A cysteine, the only one in the target sequence, sits on a helix in the site this nanobody covers. The site also holds a leucine and a valine, many charged side chains and stretches of loop. The target is a transposase from Actinomycetes, or possibly one domain of it.

Target sequence: MSIIMESMGKKRPRPRRSFTPEFKAEIVELCQRGDRTLRQVSQDFDLTETAVRDWVKQADLDAGARTDGLTSSERDELAQLRRENRRLREDVDILKRATAFFAKETR

Starting nanobody (VHH): QVQLVESGGGLVQPGRSLRLSCAASGYTLSSSLTAWYRQAPGKQRELVASISRDGSTDYADSVKGRFTISRDNGKNTVYLQMNSLKPEDTAVYYCNVPLFDYWGQGTQVTVSS

Computed backbone of the complex, before any changes:
Amino acid sequence: MSIIMESMGKKRPRPRRSFTPEFKAEIVELCQRGDRTLRQVSQDFDLTETAVRDWVKQADLDAGARTDGLTSSERDELAQLRRENRRLREDVDILKRATAFFAKETR
Amino acid sequence: QVQLVESGGGLVQPGRSLRLSCAASGYTLSSSLTAWYRQAPGKQRELVASISRDGSTDYADSVKGRFTISRDNGKNTVYLQMNSLKPEDTAVYYCNVPLFDYWGQGTQVTVSS
């Protein structure tokens, strides 16, 4: 538990806290062990129950322990594919415009 | 979606045994603590037994030595072996994953002569 006590310092502007992956992993393990309720863990570390529950759910998805959502890897891949799809659509649009121009020039 | 389904309840005579089962789908029970609760008519729901992620067990004083909680990870199922049943054990028994507040529908256990 020492890293939880010490590592909250990897932070962003105070109104919106950011948490290290290591801190999240320690909170998840505490919840999964079950010595304290999710509410107790949330209160002890000044976290919302929703955030803690989301972290645990994501960890379970990533470990294959549940199937009602996407793993972190799948979410990242989906985002990358969406960005690439957008780029390809822009390229196709450019090429369509260029093709129409050159078709007109070569008549 | 996650589902917990209890089975194995019934009507039995005092001193007999029953084994309850809780089968899960969509969630791996060995990922966190699983608990059995019971609720007798007119009473509050109470914790009966729990099994943690690492396999450690805990029991209510009223059932120690008579009930055994166990888990079969290959079947994704948690069991409650109930021996030496007493009329006081009559209740609806629920399987629960406290971390996510998942509950089964319950299975009735009635101990009567």

All structures and binding effects here are computed, not measured. Residues are numbered sequentially along each chain, not by an antibody scheme, and both chains happen to have an R53. Each design is compared with the baseline, the best design up to that point.

## Design 1: L33H

Binder L33, in CDR1, only grazes target Q32 and G34. What does a more polar histidine do here?

Result: Predicted affinity is about level, and L33 stays. The histidine merely brushes target G34, so neither side chain seems to contribute much.

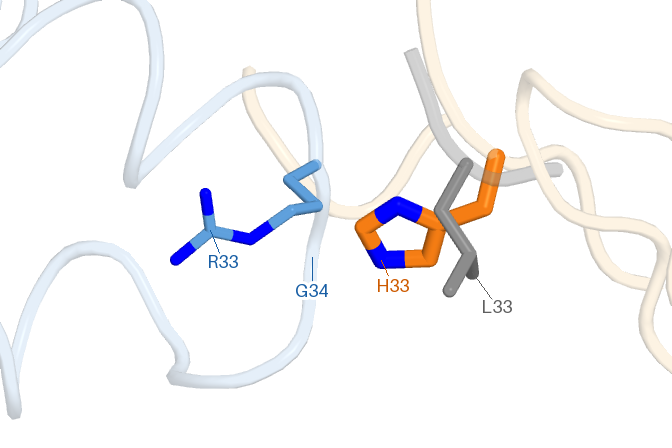
L33H beside target R33 and G34, with the old side chain in gray, the new one in orange and target residues in blue. Only one of the repeated predictions is pictured each time, with dashes for its possible hydrogen bonds; the text goes by what most predictions agree on, which may be fewer bonds.

## Design 2: L99F

In CDR3, binder L99 rests against a largely hydrophobic patch formed by target C31, Q32, L38 and V56. How does a larger, aromatic side chain fare?

Result: The calculation has no real preference, so the baseline stands. F99 keeps target C31, L38 and V56 but trades Q32 for packing and a backbone hydrogen bond with target R53. The gain and loss may cancel.

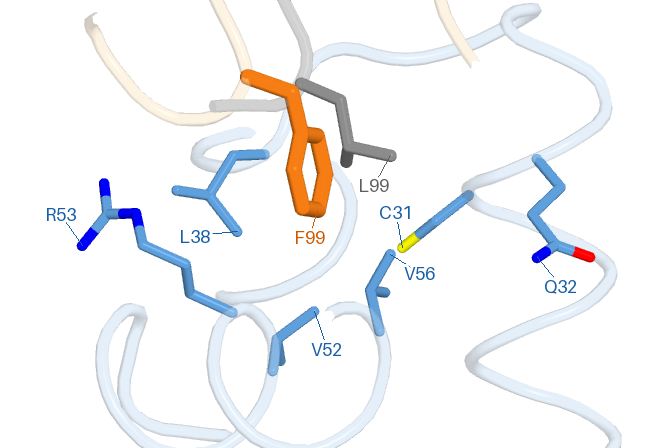
L99F among target C31, Q32, L38, R53 and V56.

## Design 3: F100G

The next binder residue, F100, lays its ring on target R53, V56 and K57. What happens when glycine removes the side chain?

Result: Predicted affinity falls sharply, and F100 is kept. The variant cannot be placed reliably on the target. The ring probably matters because it covers the valine and the hydrocarbon stems of the arginine and lysine.

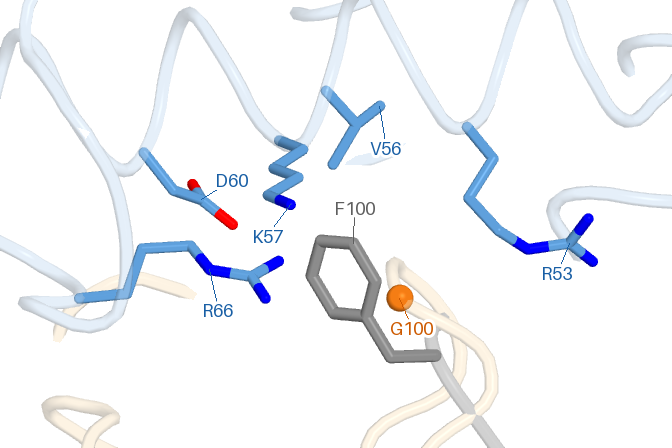
F100G with target R53, V56, K57, D60 and R66.

## Design 4: S52Q

Binder S52, in CDR2, just reaches target R33. Does the longer glutamine change anything?

Result: Predicted binding is stronger, and S52Q enters the baseline. Q52 makes light contact with target R33 and D35. Extra reach toward this polar edge may be the benefit, though such faint contacts do not settle it.

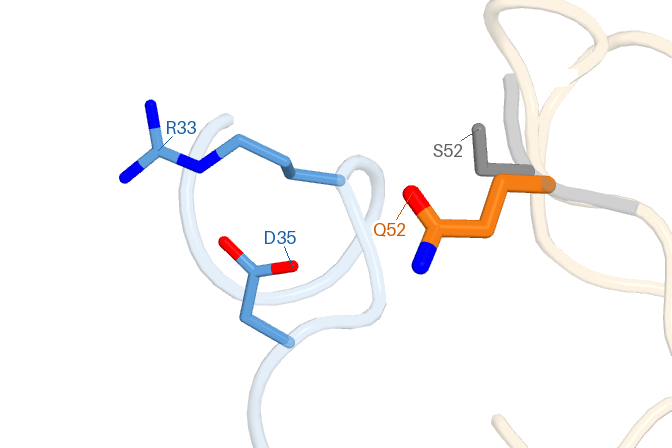
S52Q near target R33 and D35.

## Design 5: L99I

Binder L99 meets target C31, Q32, L38 and V56. What about isoleucine, the same size but branched closer to the backbone?

Result: Predicted affinity rises, so L99I is carried forward with S52Q. I99 keeps that packing and adds a backbone hydrogen bond to target R53. Phenylalanine makes this bond too without a gain, so the advantage may lie in forming it with a side chain whose shape better suits the patch.

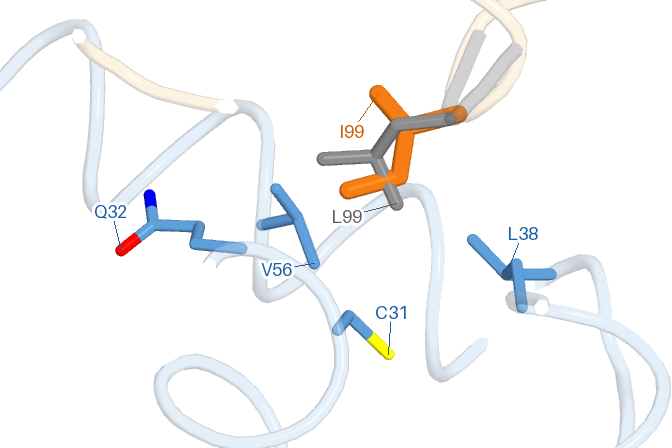
L99I among target C31, Q32, L38 and V56.

## Design 6: R53D

The binder's own R53, in CDR2, forms a salt bridge with target E29 and both packs against and hydrogen-bonds to target Q32. What follows from reversing its charge?

Result: The mutation is strongly disfavored by the calculation and is dropped. No dependable binding arrangement emerges. Aspartate is likely too short to replace arginine's contacts, and its negative charge would repel target E29.

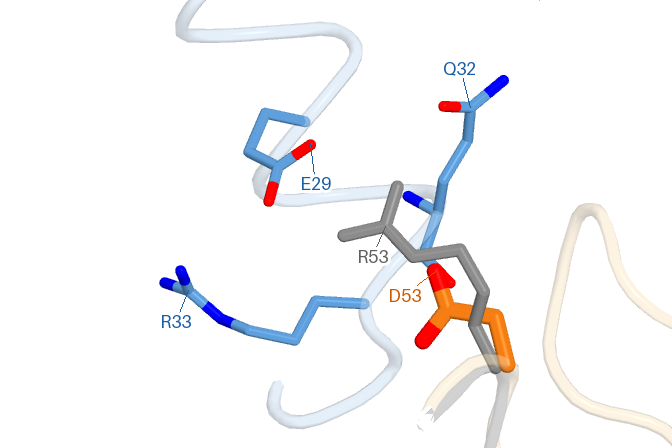
R53D, laid onto the earlier design's pose, with target E29, Q32 and R33.

## Design 7: Y27W

Binder Y27, in CDR1, lies against R66 in a target loop. How does tryptophan compare as a partner for that arginine?

Result: Predicted binding is far weaker, and tyrosine stays. The modelled complex is too uncertain to read contacts from. One possibility is that the larger ring system does not fit beside the loop.

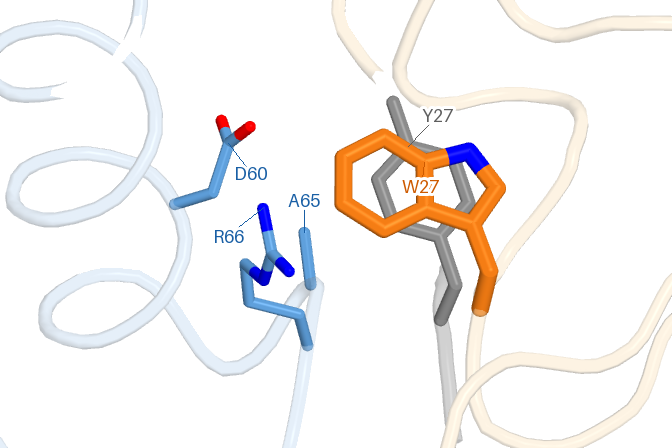
Y27W beside target D60, A65 and R66.

## Design 8: F100L

Binder F100 covers target R53, V56 and K57. What does leucine, hydrophobic but not aromatic, do in its place?

Result: This swap is expected to hurt badly and is not kept. L100 only skims target R53 and R66. Binder I99 also loses its packing with target L38, and binder Y102 its hydrogen bond to target R66. The broad ring appears to help seat the surrounding CDR3.

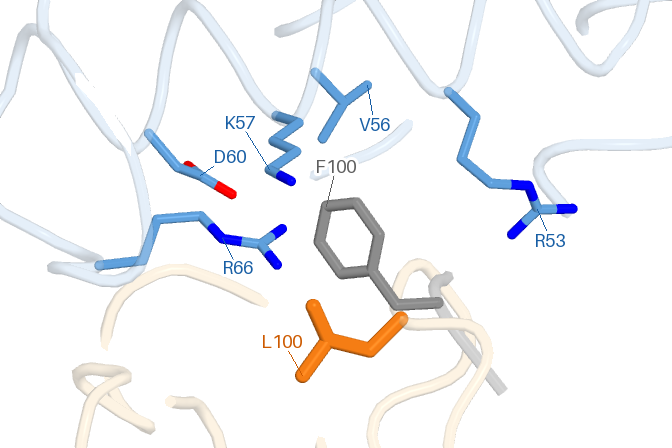
F100L with target R53, V56, K57, D60 and R66.

## Design 9: Y102L

Binder Y102, in CDR3, hydrogen-bonds to target R66. What is the effect of leucine, whose side chain cannot make such a bond?

Result: Predicted binding hardly moves, and the baseline keeps Y102. L102 has no lasting contact with the target, which suggests that the hydrogen bond itself is dispensable.

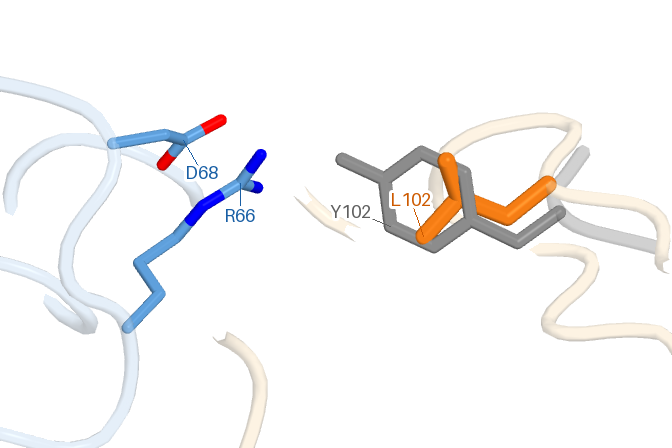
Y102L near target R66 and D68.

## Design 10: I99E

Binder I99 sits on target C31, Q32, L38 and V56, with a backbone hydrogen bond to target R53. How does this spot take to a glutamate?

Result: Predicted affinity falls steeply, so I99 remains. The calculation finds no convincing placement for the variant. Burying a carboxylate on this patch would probably strip away its water with little in return.

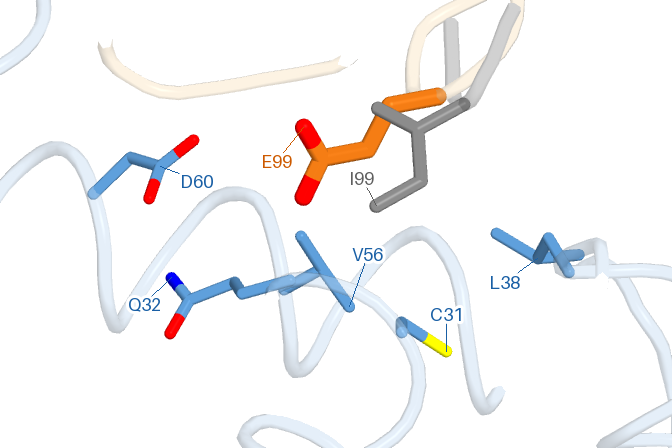
I99E among target C31, Q32, L38, V56 and D60.

## Design 11: Q52F

In the current baseline, binder Q52 hydrogen-bonds to target D35. What if a phenyl ring replaces the amide?

Result: The two are about even in predicted affinity, and Q52 stays. F52 leans on target G34, while binder R53 gains packing with target R33. These contacts may make up for the missing hydrogen bond.

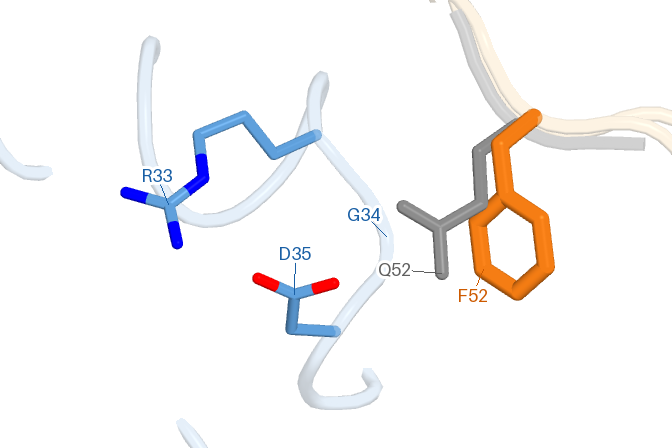
Q52F beside target R33, G34 and D35.

## Design 12: S32G

Binder S32, in CDR1, makes only glancing contact with target Q32. Does trimming it to glycine matter?

Result: The calculation sees little difference, and the mutation is left out. G32 still grazes target Q32. Binder I99 loses its packing with target L38, apparently at little cost.

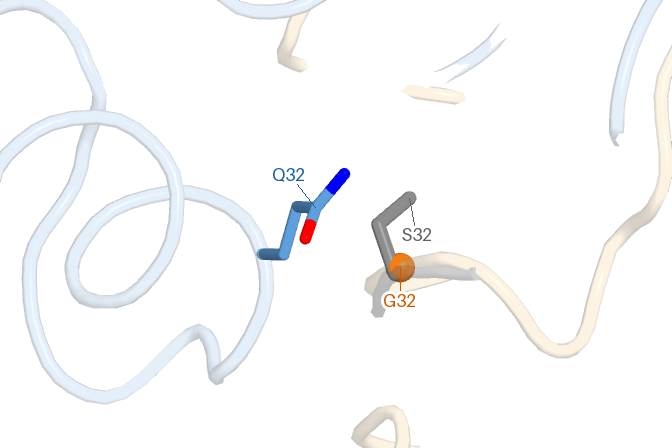
S32G next to target Q32.

## Design 13: S31R

Also in CDR1, binder S31 lightly touches target Q32, D60 and A65. What does a long, positively charged arginine do here?

Result: S31R is favored by the calculation and joins S52Q and L99I in the baseline. R31 packs against target D60 and A65 and forms a salt bridge with D60. Its length and charge likely let it engage an acidic group that serine hardly reaches.

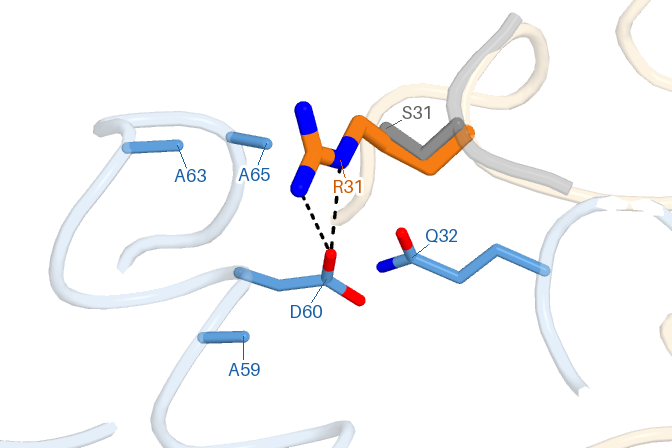
S31R with target Q32, A59, D60, A63 and A65.

## Design 14: Y102T

Binder Y102 still hydrogen-bonds to target R66. How does the small, polar threonine fare?

Result: Predicted binding is much weaker, and Y102 is retained. T102 makes no stable target contact. Binder S32 gains packing with target Q32, but binder T28 loses a hydrogen bond to the target A65 backbone, and binder I99 and F100 lose packing with target L38 and V56, respectively. Since leucine gives up the same R66 bond without penalty, this position may need bulk to support the binder's loops.

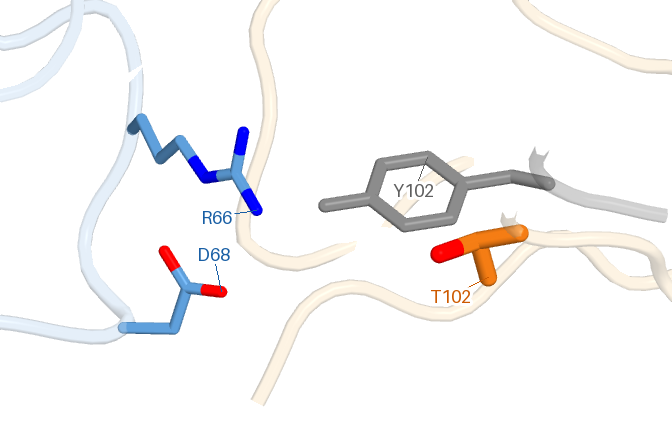
Y102T near target R66 and D68.

## Design 15: T28N

Binder T28, in CDR1, packs against target A65 and hydrogen-bonds to its backbone through both main chain and side chain. What changes with asparagine?

Result: Predicted affinity holds steady, and T28 stays. N28 keeps the packing and the backbone-to-backbone bond but not the side-chain bond, which therefore seems to count for little.

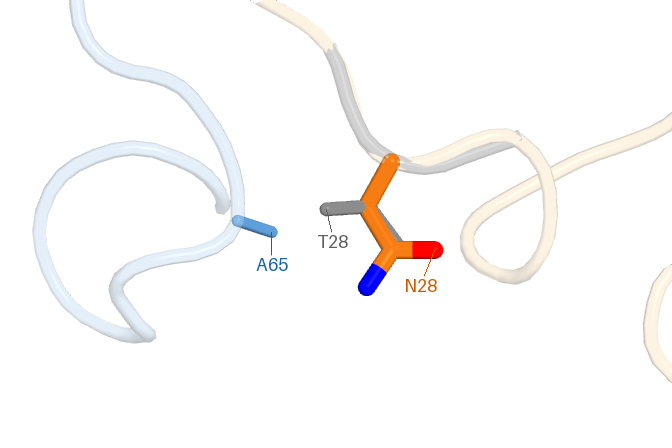
T28N beside target A65.

## Design 16: F100L

Binder F100 continues to cover target R53, V56 and K57. How does leucine do now that the baseline includes R31?

Result: Predicted affinity falls again, clearly though less severely, and F100 is kept. L100 only brushes target R66. Binder V2 picks up packing with target D68, while binder Y102 loses its bond to target R66. Leucine still seems unable to cover the surface that the ring does.

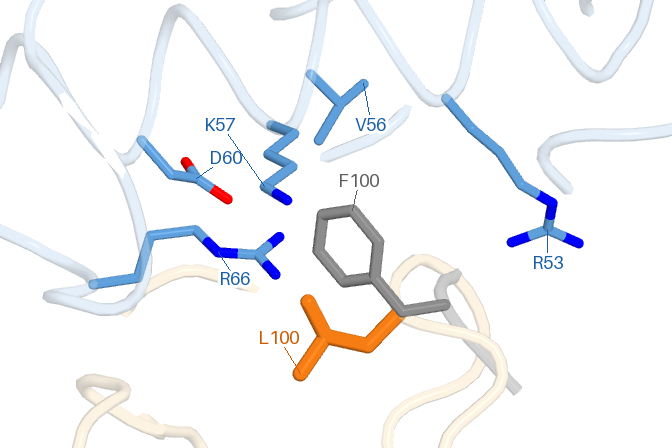
F100L alongside target R53, V56, K57, D60 and R66.

## Design 17: Y27N

The ring of binder Y27 rests on target R66. What happens with a small, polar asparagine?

Result: Predicted binding is essentially unchanged, as is the baseline. N27 has only faint contact with target A65 and R66, but binder Y102 now packs against R66 and may compensate. Binder R53 also comes close to the like-charged target R33, with no evident net penalty.

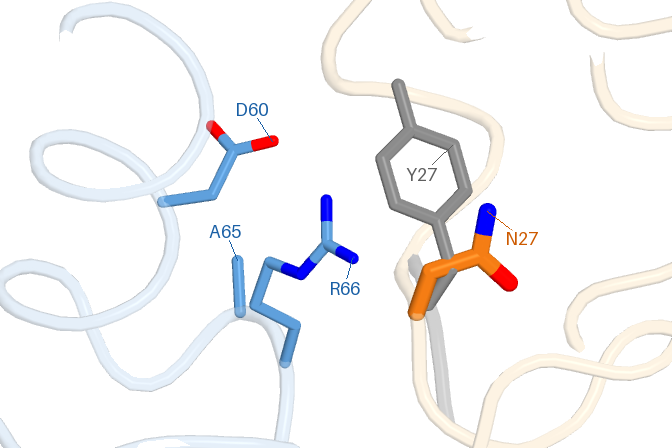
Y27N beside target D60, A65 and R66.

## Design 18: Y27M

And if flexible, nonpolar methionine replaces binder Y27 against target R66?

Result: The calculation is again indifferent, so Y27 remains. M27 skims target A65 and R66, and binder Y102 once more takes up packing with R66. Set beside asparagine and tryptophan, this suggests that the position can lose its ring more easily than it can take a bigger one.

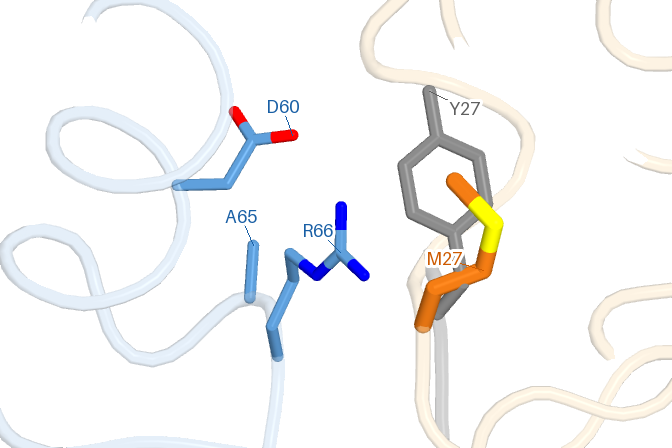
Y27M beside target D60, A65 and R66.

## What this target wants from a binder

The best design is S31R + S52Q + L99I. Its predicted binding is far stronger than that of the starting nanobody, and its interface is modelled with confidence.

Final sequence: QVQLVESGGGLVQPGRSLRLSCAASGYTLSRSLTAWYRQAPGKQRELVASIQRDGSTDYADSVKGRFTISRDNGKNTVYLQMNSLKPEDTAVYYCNVPIFDYWGQGTQVTVSS

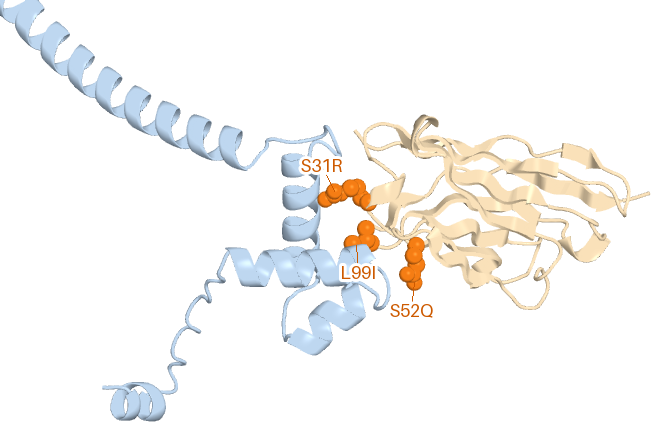
The whole final complex, with the target in pale blue, the binder in pale orange and the side chains changed by S31R + S52Q + L99I as orange spheres.

The predictions favor a hydrophobic center supplied by CDR3. At binder position 99, isoleucine suits the target's C31, L38 and V56 patch best of the residues tried, with leucine and phenylalanine workable. At position 100 they favor the phenylalanine ring across target R53, V56 and K57.

Around that center, they favor long positive side chains facing the target's acids: binder R31 with target D60, and binder R53 with target E29. At binder position 52, glutamine is preferred to serine, and phenylalanine does about as well as glutamine.

The target loop is held partly through backbone hydrogen bonds, from binder G26 to target T67 and binder T28 to target A65, which may explain why some nearby side chains can vary. Binder position 27 accepts tyrosine, asparagine or methionine, position 28 threonine or asparagine, and position 102 a bulky tyrosine or leucine. The mutations tried at binder positions 32 and 33 make little predicted difference.

The binder changes to avoid, all expected to hurt, are an acidic side chain at 53 or 99, glycine or leucine at 100, tryptophan at 27 and threonine at 102.